# Nanobody variants against S-ribosylhomocysteine lyase

The target is S-ribosylhomocysteine lyase from the Terrabacteria group.

Target sequence: MKKEVTVESFELDHTIVKAPYIRLISEEVGPKGDIITNFDIRLIQPNENAMDTAGLHTIEHLLAKLIRQRIDGLIDCSPFGCRTGFHMIMWGKQDSEKIAQVIKSSLEEIAEGITWEDVPGTTIESCGNYKDHSLHSAKEWAKLILSQGISTDAFERKPI

Starting nanobody (both chains numbered sequentially): QVQLVESGGGLVQPGGSLRLSCVASGFTISGQAFNWFRQAPGKEREFVAGVGKRPDFTYYADSVKGRFTVSRDDAKNTVYLQMNSLKPEDTGVYYCKREISYTEEELWGQGTQVTVSS

Structure prediction before any mutation:
């Protein structure tokens, strides 16, 4: 008898969340005891808006650098296909407040401290769509998200 | 040998201060992130403070915000926890931890005892 395949993202009711937030999705325990922690970094209110592709792409590249400059254990931070946030995957057990501080600090640097020269991976060799970038859009999204406040809870706003 | 060694604990009156040190040996702390945890008798180990790979990225448990300051000195291969306005509920064994990464398991020190009592 085969179990029906389930996907956690499809079990979330996107109509009751209140972005921006950090949500712990799961802690996966491997056969040798290693822990992988998954986070939903939801920056845009689902079904109300979405980041433009160029802004999102630039934020993706910047977060790849800025998160790694702040903490160890990042496996990946990849955008959702719906362009409302990022899937963040970490080695080890992780605290949601720490992750929220990492994201907030990274967005603050994007908003006020990044120039185009700081954006990694913008060449035809280093990027699969190197022309699809906008630092201006990335900064405007960062400012908007920060003005709304990043919550450590997906359902009841607890902004940091 | 790769290890973390905490020191600076002791007996202090409420309202007092202590500075803990966590000295790394066998590796350099540059490029790695660290946490402080504590454990009171009969309780689970709880997070206290963290300092990221950048010295300016720090974060704290709510119970210690405004009273404790975590810092690092990469040249001395040492992480610090400055504890001010100590309360009896701060009593416990304080542990330094190196965060897990792709290539390194987490690493714990042996701990240093802090006792806050009148």
């Amino acid at each position: 008898m085969k179990k029906e395949v389930t996907v956690e993202s499809f079990e979330l009711d996107h109509t009751i969340v209140k972005a921006p937030y950090i949500r712990l999705i799961s802690e996966e325990v491997g056969p040798k005891g290693d822990i992988i922690t998954n986070f939903d970094i939801r920056l845009i209110q689902p079904n109300e808006n979405a980041m433009d592709t160029a802004g999102l792409h630039t934020i993706e590249h910047l977060l790849a650098k800025l998160i790694r400059q702040r903490i160890d254990g990042l496996i990946d931070c990849s955008p959702f296909g719906c362009r409302t946030g990022f899937h963040m995957i970490m080695w080890g057990k992780q605290d949601s407040e720490k992750i929220a501080q990492v994201i907030k600090s990274s967005l603050e640097e994007i908003a006020e401290g990044i120039t185009w020269e700081d954006v990694p991976g913008t060449t035809i060799e280093s990027c699969g769509n190197y022309k699809d970038h906008s630092l201006h859009s990335a900064k405007e999204w960062a400012k908007l998200i920060l003005s709304q406040g990043i919550s450590t809870d997906a359902f009841e706003r607890k902004p940091i | 040998q790769v290890q973390l060694v905490e020191s600076g604990g002791g007996l202090v009156q409420p309202g007092g201060s202590l500075r803990l040190s966590c000295v790394a040996s066998g590796f350099t702390i540059s490029g790695q992130a660290f946490n402080w945890f504590r454990q009171a008798p009969g309780k689970e180990r709880e997070f206290v403070a963290g300092v990221g790979k950048r010295p300016d990225f720090t974060y704290y448990a709510d119970s210690v915000k405004g009273r404790f300051t975590v810092s690092r000195d990469d040249a001395k291969n040492t992480v610090y926890l400055q504890m001010n306005s100590l309360k009896p509920e701060d009593t416990g064994v304080y542990y330094c931890k190196r965060e897990i990464s792709y290539t390194e398991e987490e690493l714990w020190g042996q701990g240093t005892q802090v006792t806050v009592s009148s």

All structures and binding outcomes here are computer predictions, and none has been measured.

## CDR2 and neighboring loops

Q: Binder K53 lies along target R68 to D72, hydrogen-bonding to the backbone and forming a salt bridge with D72. Binder R54 touches target Q69 and pairs with E109. Would K53I/R54Y be predicted to lose grip on the target?

A: Yes, its predicted grip loosens sharply, and no reliable bound structure emerges. Neither new side chain is positive, so lost charge pairing is a plausible cause, though the swaps cannot be judged separately.

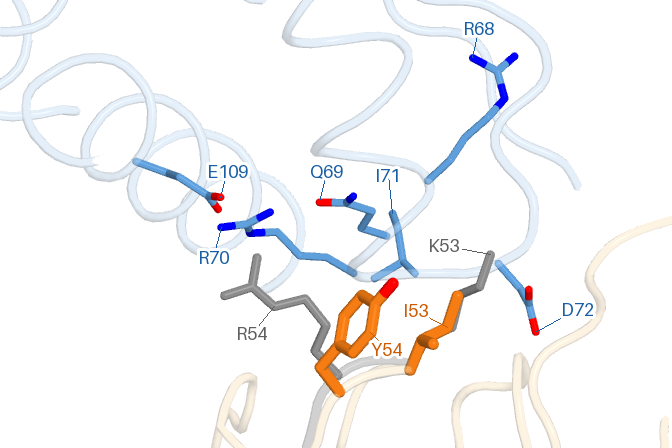
K53I/R54Y laid onto the earlier pose by target R68 to D72 and E109, with old side chains gray, new ones orange and target residues blue. Only one of the repeated predictions is pictured each time, with dashes for its possible hydrogen bonds; the text follows the consensus of the predictions, so the two can differ.

Q: Binder I100, in CDR3, rests against target W91 and G92, while binder K53 pairs with target D72. Can I order K53T/I100Y without expecting to lose binding?

A: No, predicted binding drops steeply, leaving no dependable placement. Threonine lacks lysine's reach and charge, and tyrosine may be too bulky beside target W91.

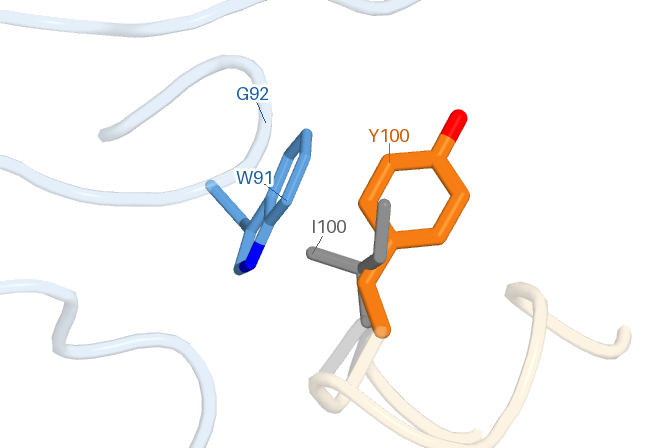
I100Y laid onto the earlier pose near target W91 and G92.

Q: In CDR2, binder G52 grazes target R70, and binder Y59 lies against target K98 and Q101. Assuming G52A/Y59R were built, would it beat the running best at binding?

A: Probably not; it is predicted to fall far short, with no settled binding position. Arginine replaces an aromatic face with a positive charge near target K98, which may repel it. Alanine could also crowd a spot that suits glycine.

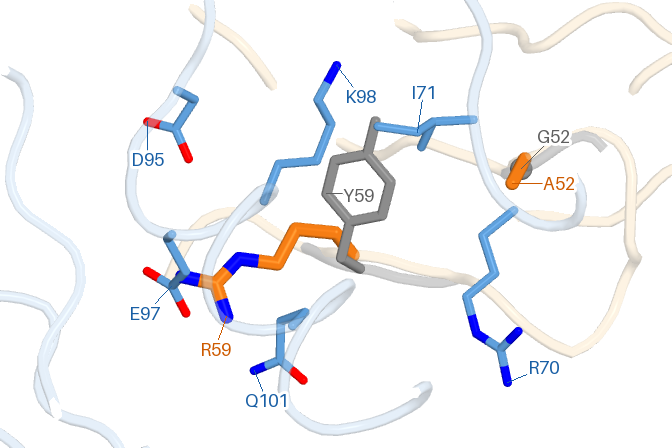
G52A/Y59R laid onto the earlier pose near target R70, I71, K98 and Q101.

## CDR1 and CDR3 near target D72 and W91

Q: Binder G31, in CDR1, only brushes target D72, and binder Y102, in CDR3, leans on target W91. If G31V/Y102W were made, would its modelled grip weaken?

A: No, its modelled grip stays about the same. Valine still just brushes D72 and tryptophan still leans on W91, so the extra bulk seems to add little. Elsewhere, binder K65 loses its salt bridge to target E97. The starting design remains the running best.

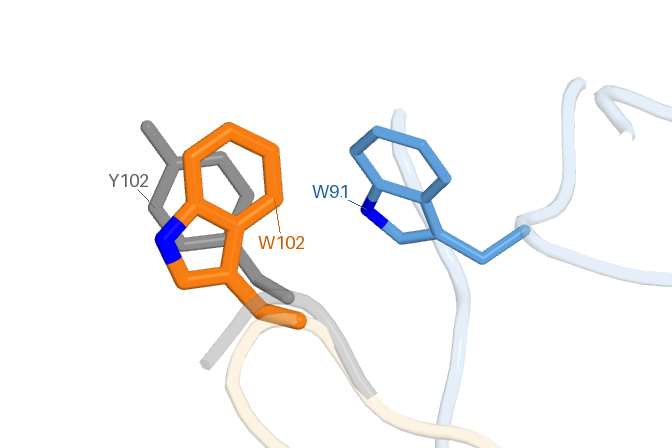
Y102W beside target W91.

## CDR2 along the target's Q69 and R70

Q: Binder G52 lightly touches target R70, and binder R54 sits close to that same positive residue while pairing with target E109. Can I order G52N/R54K and expect to keep binding?

A: No, binding likely drops a long way, and the complex cannot be modelled with confidence. Lysine preserves the charge at 54, so suspicion leans toward the side chain added at 52, without proof.

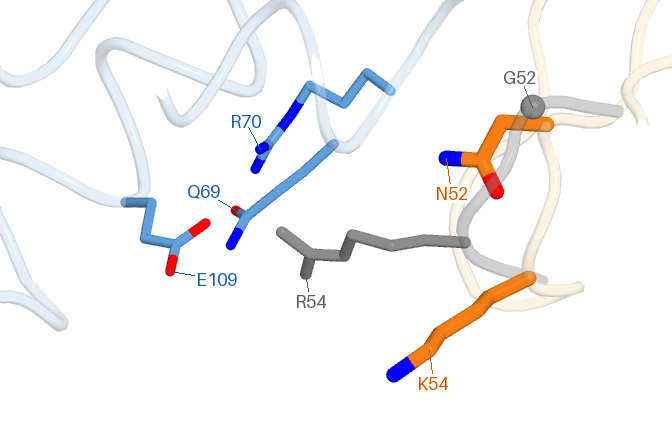
G52N/R54K near target Q69, R70 and E109.

Q: Binder F57 nestles among target R70, I71, Q101, V102 and S105, and binder K53 pairs with target D72. Would K53T/F57Y be expected to outdo the running best?

A: Probably not; its predicted binding is far weaker, with no trustworthy docking arrangement. K53T again removes the charge that complements D72. Tyrosine's hydroxyl might also fit poorly at 57, but this pairing cannot show that.

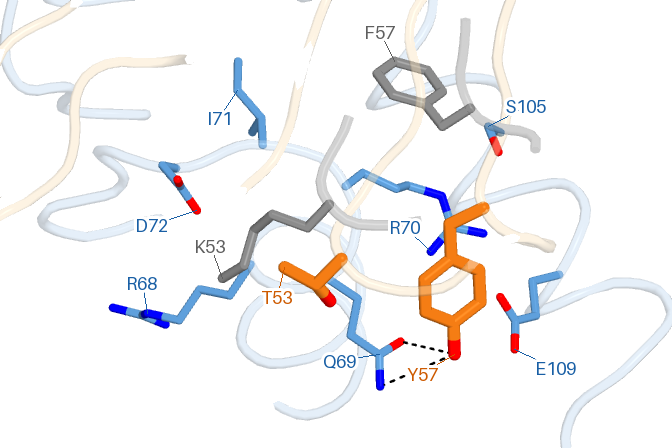
K53T/F57Y near target R68 to D72, S105 and E109.

## CDR3 and CDR1 around the target's K98

Q: Binder E99 forms a salt bridge with target K98, binder F57 covers the patch around target I71 and V102, and binder G31 skims target D72. Would G31A/F57A/E99Y lose grip in the prediction?

A: Yes, its predicted grip is much looser, and no clear bound position is found. Losing both a charge pair and a large hydrophobic side chain could explain it. G31A is less suspect, since the variant with valine there held steady.

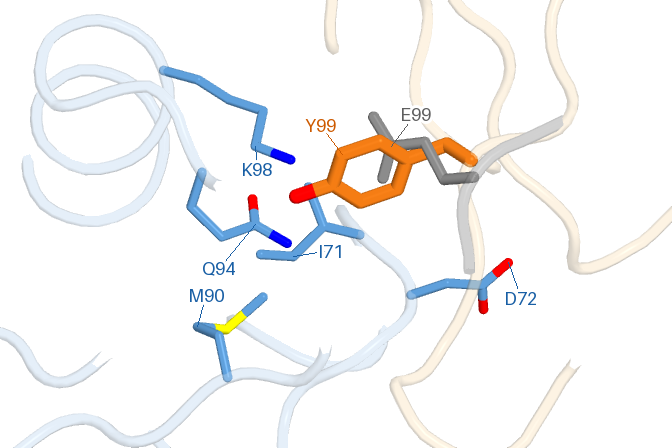
E99Y laid onto the earlier pose near target I71, D72, M90, Q94 and K98.

Q: In the binder's CDR3, E99 pairs with target K98, S101 touches target D72, and Y102 rests on target W91. Can I order E99D/S101T/Y102R without worrying about predicted binding?

A: Yes, binding should improve, and this variant becomes the running best. Binder D99 keeps the K98 salt bridge and hydrogen-bonds to the target's D72 backbone, despite their like charges. Binder T101 still touches D72, while R102 hardly reaches W91.

The binder's framework also joins in: F37 meets target D95, F47 meets target K98, and the Y60 backbone bonds to target Q101. Binder K53 gives up some contact with target R68 to R70. The shorter acid may let the nanobody settle differently, but no single swap can be credited.

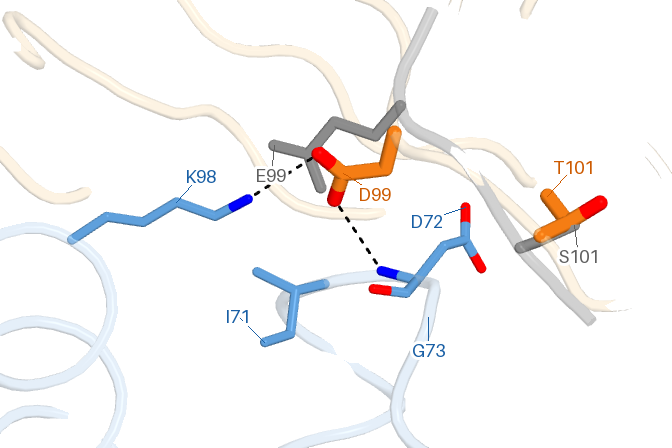
E99D/S101T near target I71, D72, G73 and K98.

Q: Binder N35, in CDR1, touches target K98, binder K97 sits near that like charge, and binder G52 grazes target Q69 and R70. If built, would N35D/G52L/K97W be predicted to beat the running best?

A: Probably not; it would fall well short, with no credible bound model. The charge changes look favorable beside target K98, so the likelier trouble is bulk, from leucine at 52 or tryptophan at 97.

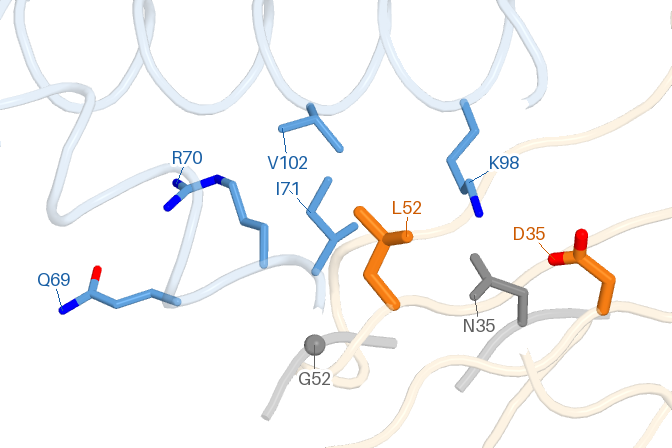
N35D/G52L near target Q69, R70, I71, K98 and V102.

Q: Binder N35 rests against target K98, and binder G52 passes close to target Q69 and R70. Would N35F/G52Q be expected to lose its hold?

A: Yes, its predicted hold loosens greatly, and its placement is uncertain. Every variant replacing G52 has fared badly, suggesting that the loop needs glycine's small size or backbone freedom. Each carried other swaps, however, and here phenylalanine could crowd target K98.

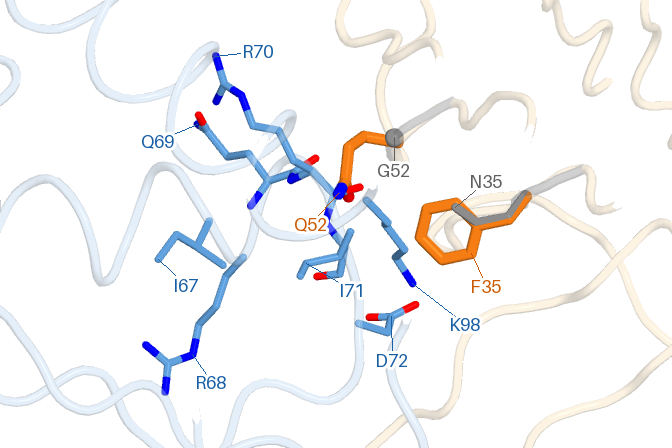
N35F/G52Q laid onto the earlier pose near target I67 to D72 and K98.

## Around the target's G73, W91 and Q101

Q: Binder I100 touches target W91 and G92 and now makes a backbone hydrogen bond with target G73. Binder Q32, in CDR1, brushes target D72. Can I order Q32Y/I100P without expecting weaker binding?

A: Yes, predicted binding improves greatly, and both swaps join the running best. Binder P100 keeps the G73 bond and the W91 contact, though not the one with G92, and Y32 still only brushes D72. The contacts do not explain the gain. Proline may stiffen CDR3 in a useful shape, but its effect is not separated from tyrosine's.

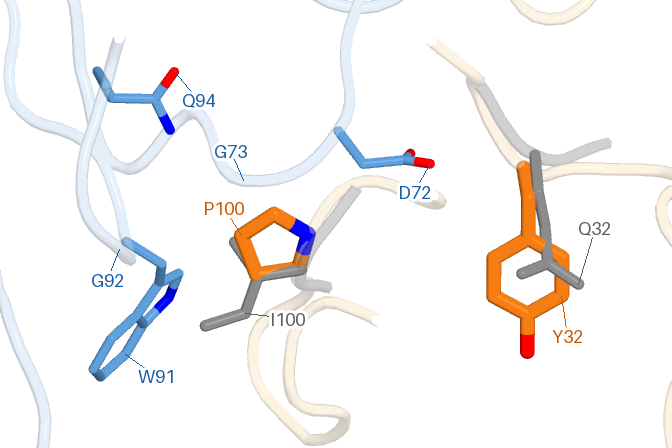
Q32Y/I100P near target D72, G73, W91, G92 and Q94.

Q: Binder Y59 now hydrogen-bonds to the target's R70 backbone and lies against R70, Q101 and V102. Binder P100 meets target G73 and W91. Assuming Y59T/P100S were built, would it bind better than the running best?

A: Probably not; it is predicted to be far weaker. Binder T59 retains only target Q101, and S100 makes just glancing contacts. Binder K53 also loses its bond to target R68, and T101 slips off target D72. Threonine seems too short to span tyrosine's patch, while serine offers W91 little nonpolar surface.

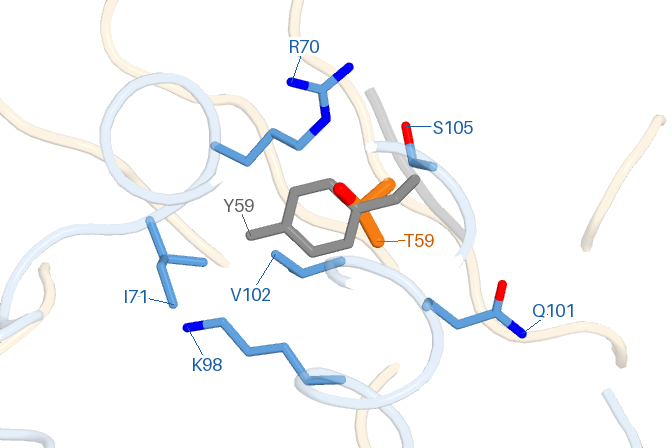
Y59T near target R70, I71, K98, Q101, V102 and S105.

## The CDR2 tip and the target's R68 to D72

Q: In the running best, binder R54 no longer has a steady target contact, and binder F57 lies against target Q69 and R70. Would R54G/F57L be predicted to lose grip?

A: No, its predicted grip tightens, making it the new running best. Binder L57 keeps the same partners, and G54 has no stable contact either. Binder K53 regains contact with target Q69, and R102 settles against target W91. Binder D99 and P100 lose their hydrogen bonds to target D72 and G73, but D99 also escapes D72's like charge. Glycine may ease the loop's turn, or leucine may fit more snugly.

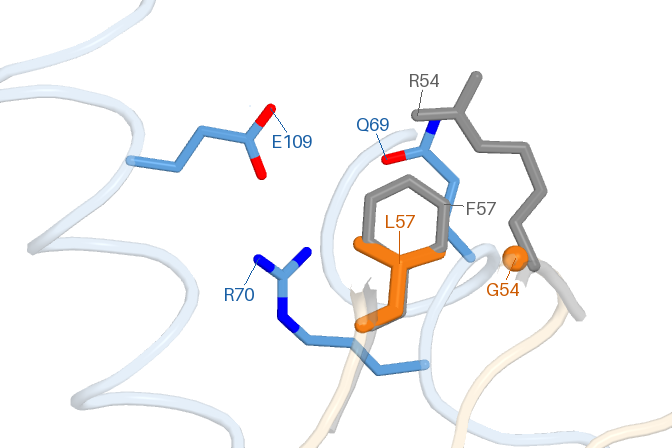
R54G/F57L near target Q69, R70 and E109.

Q: Binder K53 bonds to the backbone of target R68 and Q69, rests on Q69 and pairs with D72. Binder T101 skims target D72, G73 and W91. Can I order K53R/T101I and expect binding to hold?

A: No, predicted binding drops sharply. Binder R53 keeps the hydrogen bonds and salt bridge but no longer rests on Q69. Binder I101 presses against D72, and P100 regains its G73 bond. These modest shifts hardly explain so large a loss. Arginine's broader tip may fit poorly, or isoleucine may be an unsuitable neighbor for an acid.

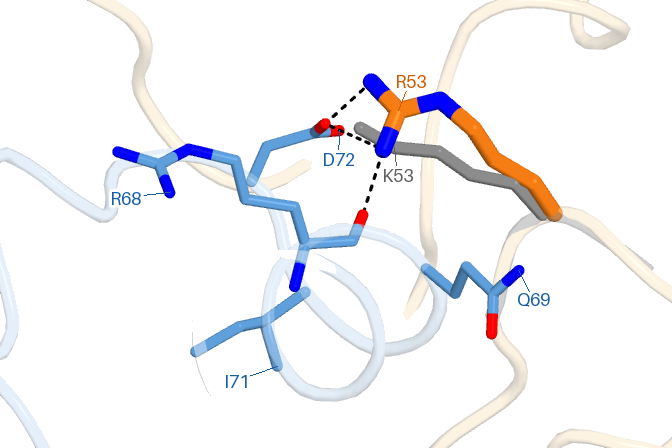
K53R near target R68, Q69, I71 and D72.

Q: Binder Y32 and T101 both brush target D72, whose salt-bridge partner is binder K53. Would Y32N/K53L/T101Y be expected to beat the running best?

A: Probably not; it falls far short in the prediction, without a convincing bound structure. Leucine cannot form the salt bridge, which fits the poor showing of other uncharged residues at 53. The other swaps may contribute too.

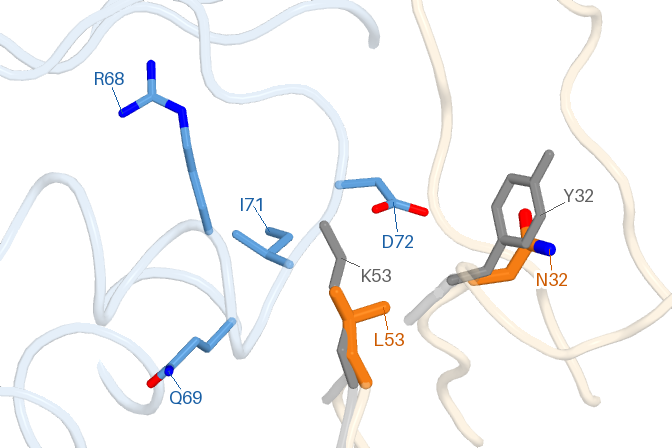
Y32N/K53L near target R68, Q69, I71 and D72.

## The CDR1 and CDR3 edge

Q: Binder N35 hydrogen-bonds to target K98, Y32 grazes target D72, and T101 skims target D72, G73 and W91. If Y32H/N35D/T101Y were made, would its modelled grip slacken?

A: Yes, its modelled grip loosens. Binder D35 forms a salt bridge with K98 and P100 recovers its G73 bond, but R102 loses its packing against target W91. Binder H32 and Y101 remain marginal contacts. The large tyrosine may disturb CDR3, and the new acid may add little when binder D99 already pairs with K98.

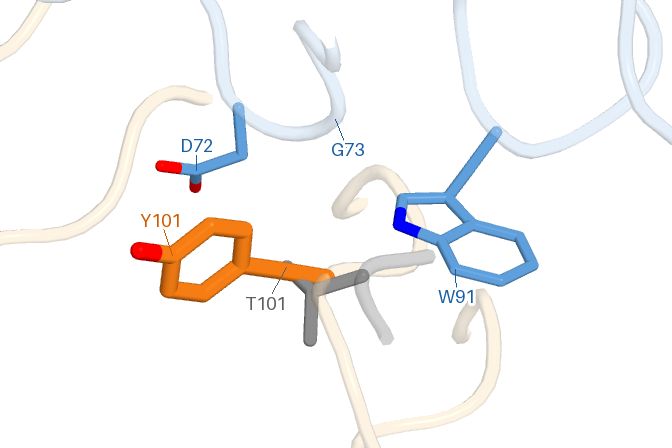
T101Y near target D72, G73 and W91.

## What this target wants from a binder

The overall best design is Q32Y/R54G/F57L/E99D/I100P/S101T/Y102R. It is predicted to bind far better than the start, with a confidently modelled interface.

Final sequence: QVQLVESGGGLVQPGGSLRLSCVASGFTISGYAFNWFRQAPGKEREFVAGVGKGPDLTYYADSVKGRFTVSRDDAKNTVYLQMNSLKPEDTGVYYCKRDPTRTEEELWGQGTQVTVSS

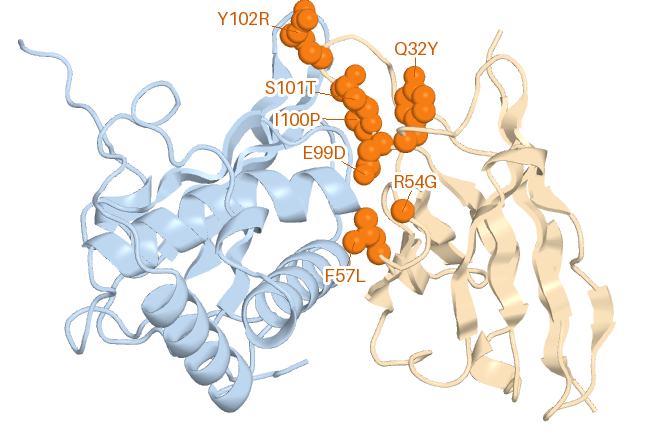
The whole final complex, with the target pale blue, the binder pale orange and side chains that differ from the start as orange spheres.

Along target R68 to D72, the predictions favor glycine at binder 52, lysine at 53 to pair with D72, and a medium hydrophobic residue such as leucine at 57. Binder 54 can be glycine once it has no partner. Tyrosine at binder 59 links target R70 to the helix bearing Q101 and V102.

At target K98, they favor a short acid at binder 99 and a neutral hydrogen-bonding asparagine at 35. At target W91, they favor compact, nonpolar proline at binder 100, with R102 alongside. The best design also has tyrosine at 32 and threonine at 101, though both touch the target only lightly. Binder framework residues F37, F47, Y60, D62 and K65 extend the interface across target D95, E97, K98 and Q101.

The predictions argue against replacing binder G52, K53 or Y59, removing the acid at 99, or putting bulky residues at 100 and 101. Keeping or adding a salt bridge does not guarantee better predicted binding. Because every variant combines swaps, these preferences for individual positions remain inferences.